A glutamate stands out from one strand of the target, a DUF3168 domain-containing protein from Streptomycetaceae, amid a site made mostly of nonpolar and small polar residues. The binder is a 76-residue minibinder.

Target sequence: MAWMSTVPAALAALVDTFNTAPGLADVTVFDGPVATNAAPMAALTVGYGLDDDPTGVSGSTDRPGLSASPSEEAYTVTCVASVLDGGGSVPAARGRVFAIYAEVGAALAADPRLGGAVMQAQPGSVSLTQEQGNAGALVSLSFGIDVVAFTRR

Starting binder sequence: RYSRYFANMRLAYMVRRLGEEEGFDDAEPGSPNVEIEPLPDDPDDPDKRSFYVHFKKADRYFLFTVKNSEVSYREL

The two are predicted to dock like this:
């Protein structure tokens, strides 16, 4: 009797979906924590939060059956879309961030089951941060992807 | 606390801009001809991150400091 969370397959499918989305071709997609000094002007992190709370996935398991039944998992994958506009235009950076978010939404609408890795994946809550500095305007959108899935034996 | 990743985005932009303003050859932050070395954090100023930047073709050295959304630098 073995149990496997659907989270690993869901994260891999999200990263693959966004890496193959034509509307995100100019966006650098990161699978979880960023381990490089590369600093793209437009980025999307999957399963990694902002600031001091890097929580990438949170949720619960509901087990209505015993060892022979699949378990329901319901969790949120935290994503962050970030744009730095070198010209210092907050409106331009904001526009591009929401264009990235729209492409994420379109990609999920086209394949809400992530190739069968989950039952459903859809965008959830959002939080917008906008800042101005001498090194440009930086706008970031932290958003959830709400997932419902069933474990398989 | 300000994101290390967002500080790196701001640093990279400012390094490129300095290279362009000075006319340095091959000043792209991801190039092997631009070395960026993070310095140890100052425990008395946790929002400050400092970087040693070497433009190898120009053979010029700078100390860059990112504090929240502001970047400053001085030549060494």
């Amino acid at each position: 009797m073995a149990w496997m969370s659907t989270v690993p397959a869901a994260l891999a499918a999200l990263v693959d979906t966004f890496n193959t989305a034509p509307g995100l071709a100019d966006v650098t997609v990161f699978d979880g924590p960023v381990a490089t000094n590369a600093a793209p002007m437009a980025a999307l992190t999957v399963g990694y939060g902002l600031d001091d709370d890097p929580t990438g996935v949170s949720g619960s398991t509901d087990r209505p059956g015993l060892s022979a039944s699949p378990s329901e998992e319901a969790y949120t994958v935290t994503c962050v879309a970030s744009v730095l506009d070198g010209g210092g235009s907050v409106p331009a950076a904001r526009g591009r961030v929401f264009a990235i978010y729209a492409e994420v939404g379109a990609a999920l609408a086209a394949d809400p089951r992530l190739g069968g890795a989950v039952m459903q994946a859809q965008p959830g809550s959002v939080s917008l941060t906008q800042e101005q500095g001498n090194a440009g305007a930086l706008v970031s959108l932290s958003f959830g992807i709400d997932v419902v899935a069933f474990t398989r034996r | 606390r300000y994101s290390r990743y967002f500080a790196n985005m701001r640093l990279a932009y400012m390094v490129r801009r300095l290279g362009e303003e000075e006319g340095f050859d091959d000043a792209e932050p991801g190039s092997p001809n631009v070395e960026i070395e993070p310095l140890p954090d100052d425990p008395d100023d946790p929002d400050k991150r400092s970087f040693y930047v070497h433009f190898k073709k120009a053979d010029r050295y700078f100390l860059f400091t990112v504090k929240n959304s502001e970047v400053s630098y001085r030549e060494l």

All structures and binding outcomes here are computational estimates, and none has been measured.

That glutamate is the target's Glu131, which the starting binder meets with Tyr2 and Arg10. The binder's first helix lies across the site, while its fourth strand runs beside the target's Asn134 loop. Each candidate is compared with the baseline, the best design so far, and its replacements carry forward only if it becomes the new baseline.

With E70D, on the binder's fourth strand, computed binding goes down. Glu70 rests against the target's Asn134, and the candidate has no reliable pose. Aspartate keeps the charge, so its shorter reach may be the problem.

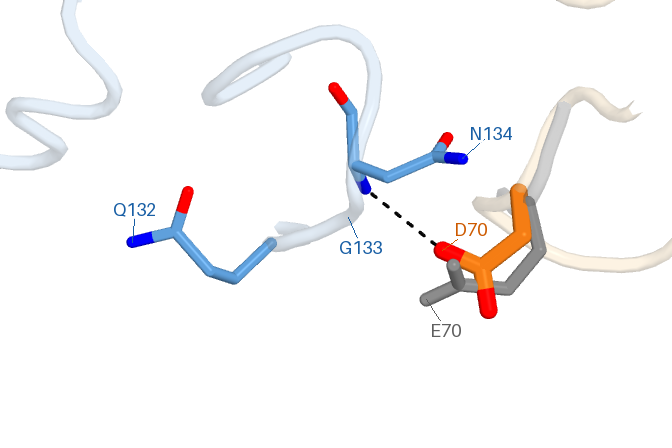
E70D near target Gln132, Gly133 and Asn134, with the old side chain gray, the new one orange and target residues blue. Here and below, any dashes link polar atoms that lie close in one sampled model; only those that persist from model to model count as bonds in the text.

N8Q, in the first helix, leaves predicted binding essentially unchanged. Asn8 only grazes the target, whereas the longer glutamine hydrogen-bonds to the backbone of target Ala35 and Thr36. These bonds may merely replace bonds to water.

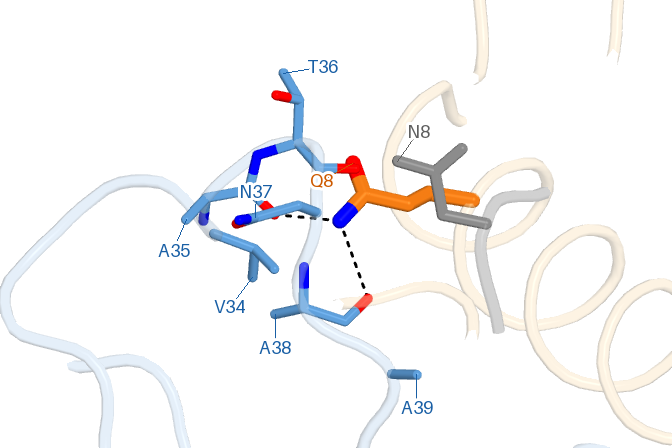
N8Q beside the target loop from Val34 to Ala39.

Together, F6W, I36A, S69L and E70L bring a large predicted loss. In the baseline, Phe6 covers target Leu50, Leu138 and Ser140, Ser69 bonds to the target's Gln132 backbone, Glu70 meets target Asn134, and Ile36 hardly reaches the target. The candidate yields no dependable pose, and no single replacement can be blamed.

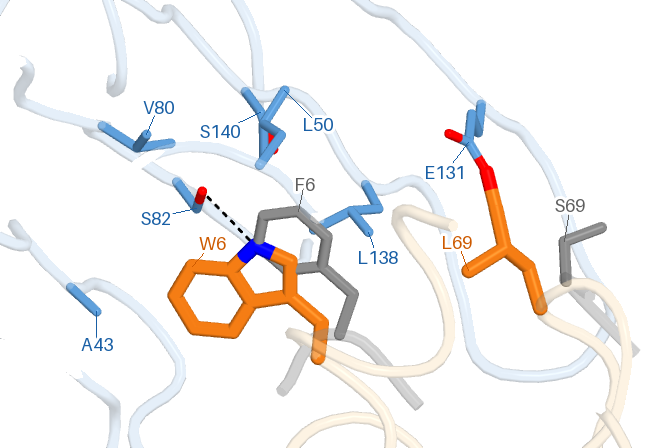
F6W and S69L, with target Leu50, Glu131, Leu138 and Ser140.

F6N alone scores about level with the baseline. Asparagine gives up the ring's contact with target Leu50, keeps Leu138, and hydrogen-bonds to Glu131 and Ser140. This helix position apparently accepts polar bonding in exchange for nonpolar packing.

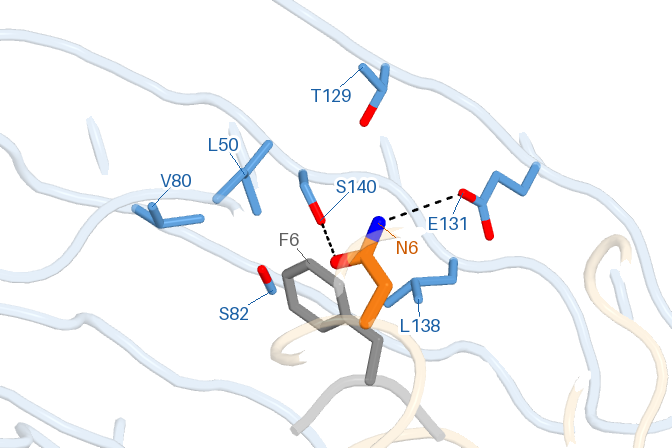
F6N among target Leu50, Glu131, Leu138 and Ser140.

Y5F, in the first helix, produces a large predicted gain and becomes the baseline. The ring keeps target Phe30, Val34 and Ala43, leaves Pro40, and adds Ala39, Thr45 and Leu50. The tyrosine hydroxyl has no evident bonding partner in this largely nonpolar pocket, so removing it probably spares the cost of burying it.

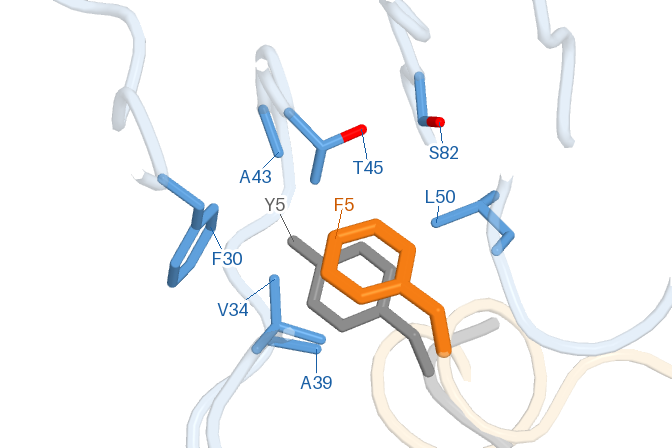
Y5F among target Phe30, Val34, Ala43, Thr45 and Leu50.

Computed binding falls sharply with R10Y, further along the helix. Arg10 forms a salt bridge with target Glu131 and bonds to the backbone of Ala135 and Gly136. Tyrosine keeps the packing and a hydrogen bond to Glu131, but loses the bridge and backbone bonds. The binder's Tyr2 also leaves Glu131, suggesting that the ring disturbs its surroundings.

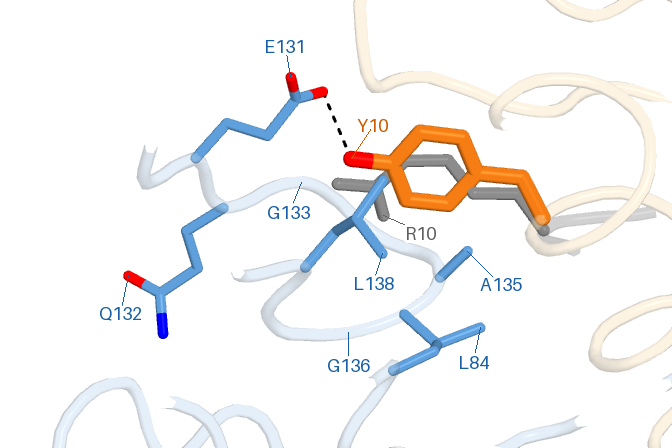
R10Y beside target Glu131, Ala135, Gly136 and Leu138.

Predicted binding is improved by F5L, F6K, N8Q and E70I, which all carry forward as the new baseline. Leu5 makes a smaller nonpolar contact, with target Val34 and Val80. Lys6 lays its chain against target Leu50 and Leu138, while its amine forms a salt bridge with Glu131 and a hydrogen bond to Thr129. Gln8 extends the bonding from the target's Thr36 backbone to Ala35 and Ala38, and Ile70 retains target Asn134. Lysine suits the mixed surface chemically, but the credit belongs to the set.

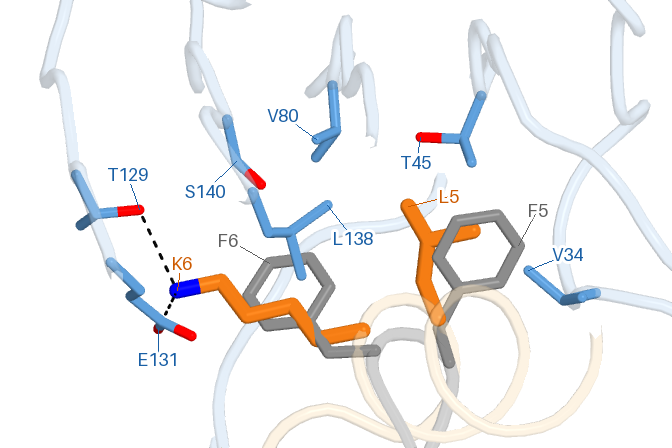
F5L and F6K, with target Val34, Val80, Thr129, Glu131 and Leu138.

A candidate carrying L5F, Q8L, M9F and V71I scores below the baseline. Phe5 touches more of its pocket, but Leu8 cannot make glutamine's hydrogen bonds, and Phe9 loses methionine's contacts with target Val83 and Leu84. Ile71 preserves the backbone bond to target Asn134. The losses along the helix may outweigh the added packing.

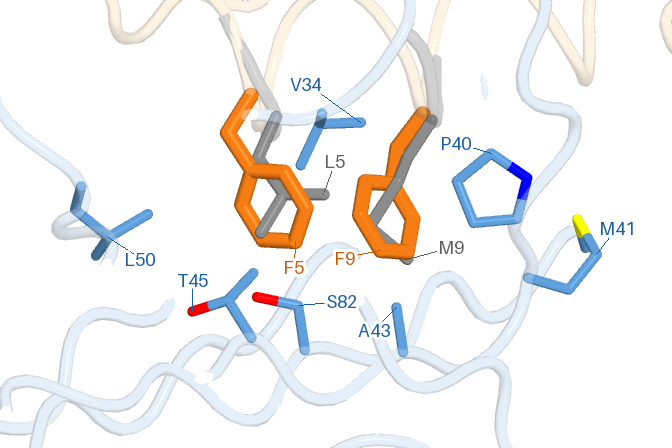
M9F and L5F, with target Val34, Pro40, Met41, Ala43 and Ser82.

M14Q, in the first helix, reduces predicted binding. Glutamine stays against target Ala135, as methionine does, and adds a bond to the Asn134 backbone, while the binder's Arg16 loses target Met41. A nonpolar side chain may simply be the better neighbor for alanine.

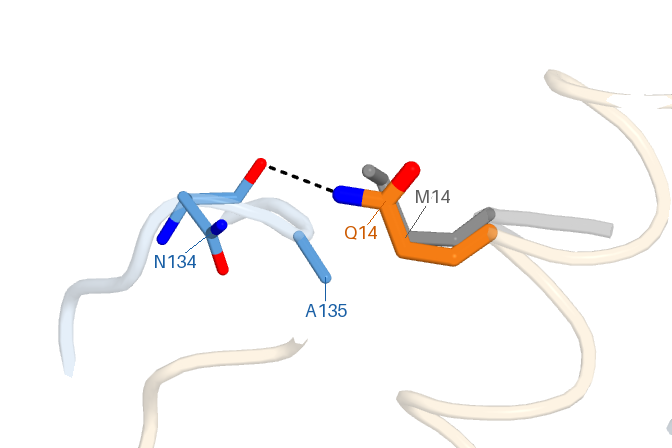
M14Q beside target Asn134 and Ala135.

With L5V, M9R, Y13V and R16H, all in that helix, computed binding drops steeply. Arg9 hydrogen-bonds to target Ser82 and the Pro40 backbone, but forfeits methionine's broad packing from Pro40 and Met41 across to Leu138. Val13 keeps only target Ala135, losing tyrosine's contacts with Met41, Leu84 and Gly86. Val5 loses target Val80, and His16 loses Met41. Stripping so much nonpolar contact is the likely cause.

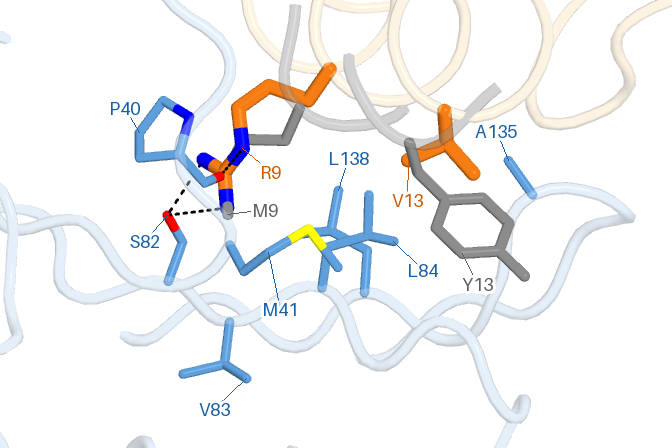
M9R and Y13V, with target Pro40, Met41, Ser82, Leu84 and Ala135.

The combination of Q8L, M9R, Y13K and V71L scores far below the baseline. No credible pose emerges, so the new contacts are unknown. Charges where Met9 and Tyr13 cover target Met41 and Leu84 are plausible culprits, though Gln8's bonding side chain is also gone.

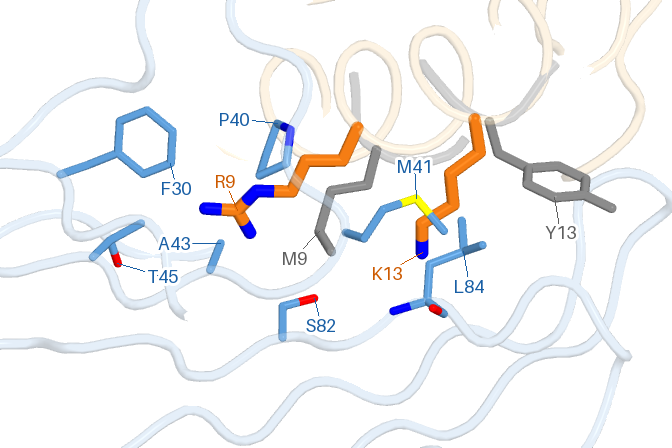
M9R and Y13K laid onto the baseline's pose, near target Pro40, Met41, Ser82 and Leu84.

A large predicted loss follows Y2F, K6M, M14Q and P38V. Phe2, in the binder's opening loop, lacks the hydroxyl and leaves target Glu131. Met6 preserves lysine's packing but neither its salt bridge nor its bond to target Thr129. Gln14 and Val38 keep their positions' contacts with target Ala135 and Thr36. Weaker engagement of Glu131 may contribute, although M14Q is already unfavorable alone.

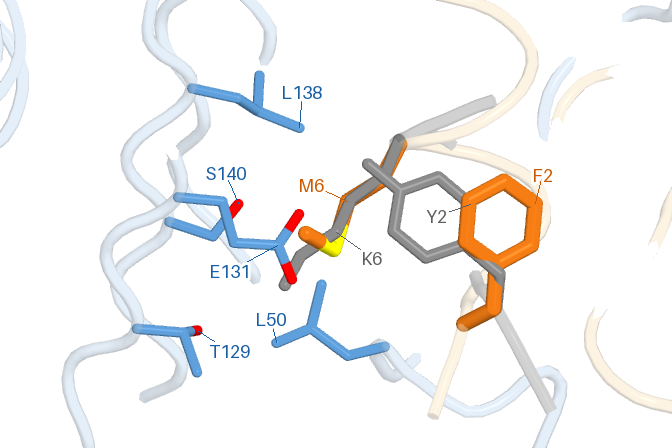
K6M and Y2F, with target Leu50, Thr129, Glu131 and Leu138.

R16Y, in the first helix, sends computed binding down. Arginine lies against target Met41, while tyrosine finds no lasting contact. The flexible chain probably reaches this edge of the site more easily than a rigid ring.

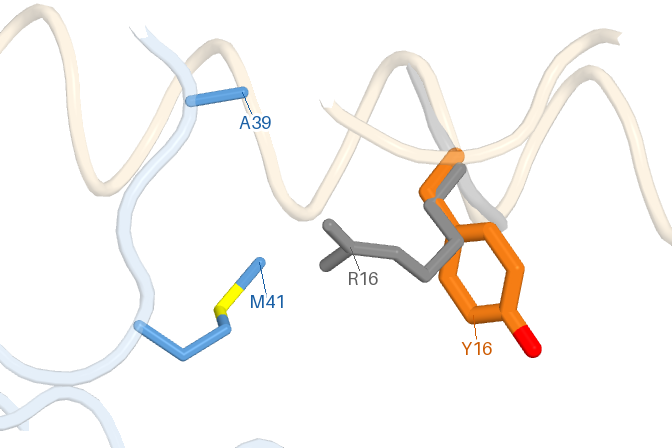
R16Y near target Ala39 and Met41.

R10Q makes little difference to predicted binding. Glutamine stays on target Ala135 and Leu138 but loses Leu84, the Glu131 salt bridge and the backbone bonds. Arginine's bridge thus seems dispensable here, perhaps because the binder's Lys6 also pairs with Glu131 and its Ser69 now bonds there.

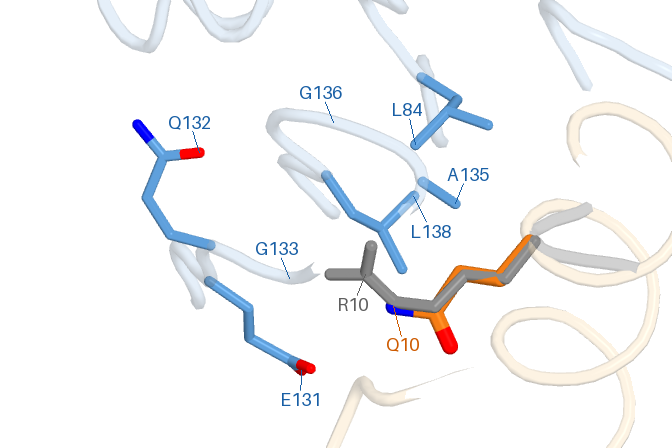
R10Q beside target Leu84, Glu131, Ala135 and Leu138.

On this baseline, R10Y gives a predicted loss. Tyrosine again trades the salt bridge and backbone bonds for a hydrogen bond to target Glu131. The binder's Tyr2, Met9 and Arg16 also lose packing. Since glutamine is tolerated, the ring's bulk is a likelier explanation than the missing charge.

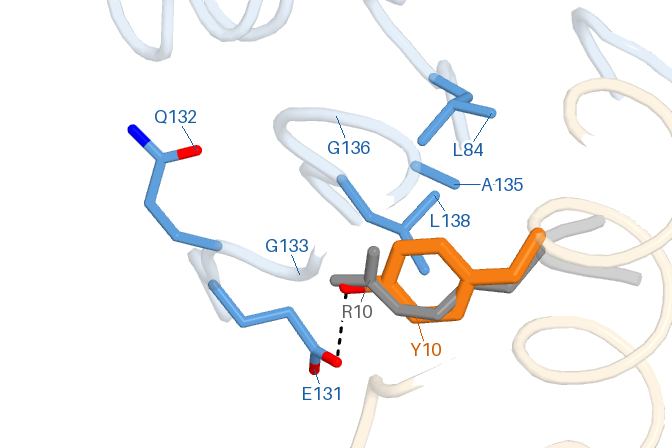
R10Y with target Leu84, Glu131, Ala135 and Gly136.

Predicted binding is greatly reduced with K6S, R17H, P29G and I70T. Ser6 is too short to reproduce lysine's contacts with target Leu50, Thr129 and Glu131. Gly29 loses proline's contact with target Ala39, Thr70 scarcely reaches Asn134, and His17 gives up arginine's marginal touch there. The damage may be cumulative.

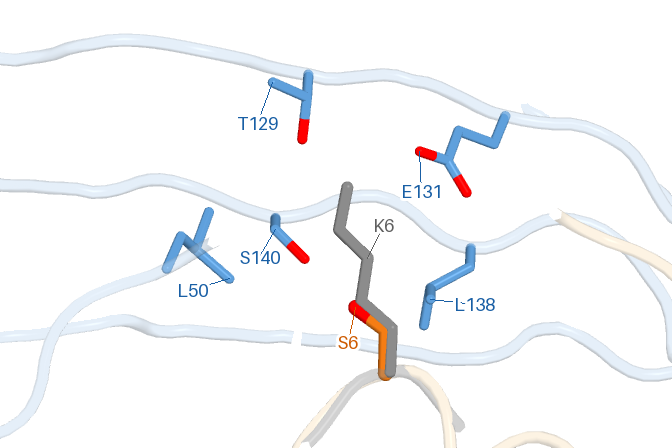
K6S with target Leu50, Thr129, Glu131, Leu138 and Ser140.

Q8K, R10P, M14K and P29S together send computed binding far down. The baseline's residues here meet the target's Ala35–Ala39 loop, Glu131 and Ala135, but the candidate cannot be placed with confidence. Proline at position 10 could break the contacting helix, though its effect is not isolated.

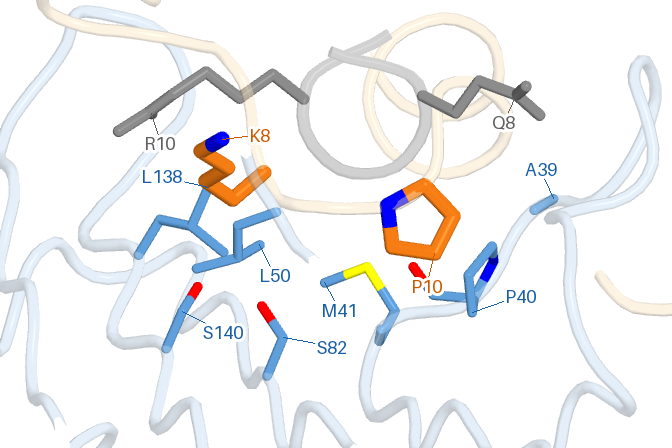
R10P and Q8K laid onto the baseline's pose, near target Ala39, Pro40, Met41 and Leu138.

The best design overall differs from the start by Y5L, F6K, N8Q and E70I. It scores far above the start in predicted binding, with a confidently modelled interface.

Final binder sequence: RYSRLKAQMRLAYMVRRLGEEEGFDDAEPGSPNVEIEPLPDDPDDPDKRSFYVHFKKADRYFLFTVKNSIVSYREL

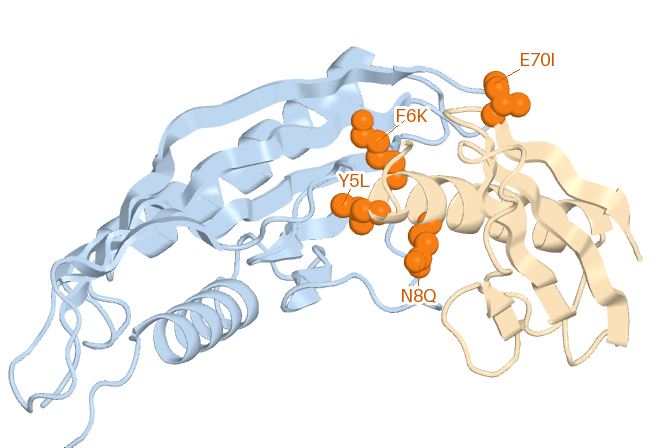
The final complex, with the target pale blue, the binder pale orange and side chains that differ from the start as orange spheres.

For this target, the predictions favor a helix with a nonpolar core of contacts and polar partners at its margins. Binder position 5 suits phenylalanine or leucine against target Val34, and removing its hydroxyl is the only gain traced to a single replacement. Met9 and Tyr13 cover target Met41 and Leu84, Met14 meets Ala135, and Arg16 reaches Met41.

Around target Glu131, the favored arrangement is Tyr2, Lys6 and a flexible arginine or glutamine at position 10. Gln8 bonds to the target's Ala35–Ala38 loop, though it brings no predicted gain alone. On the fourth strand, Ile70 and the Val71 backbone hold target Asn134.

The predictions argue against tyrosine at binder positions 5, 10 and 16, glutamine at 14 and aspartate at 70. Less certainly, because these changes come only in groups, they disfavor charges at 9 and 13, serine at 6 and proline within the helix.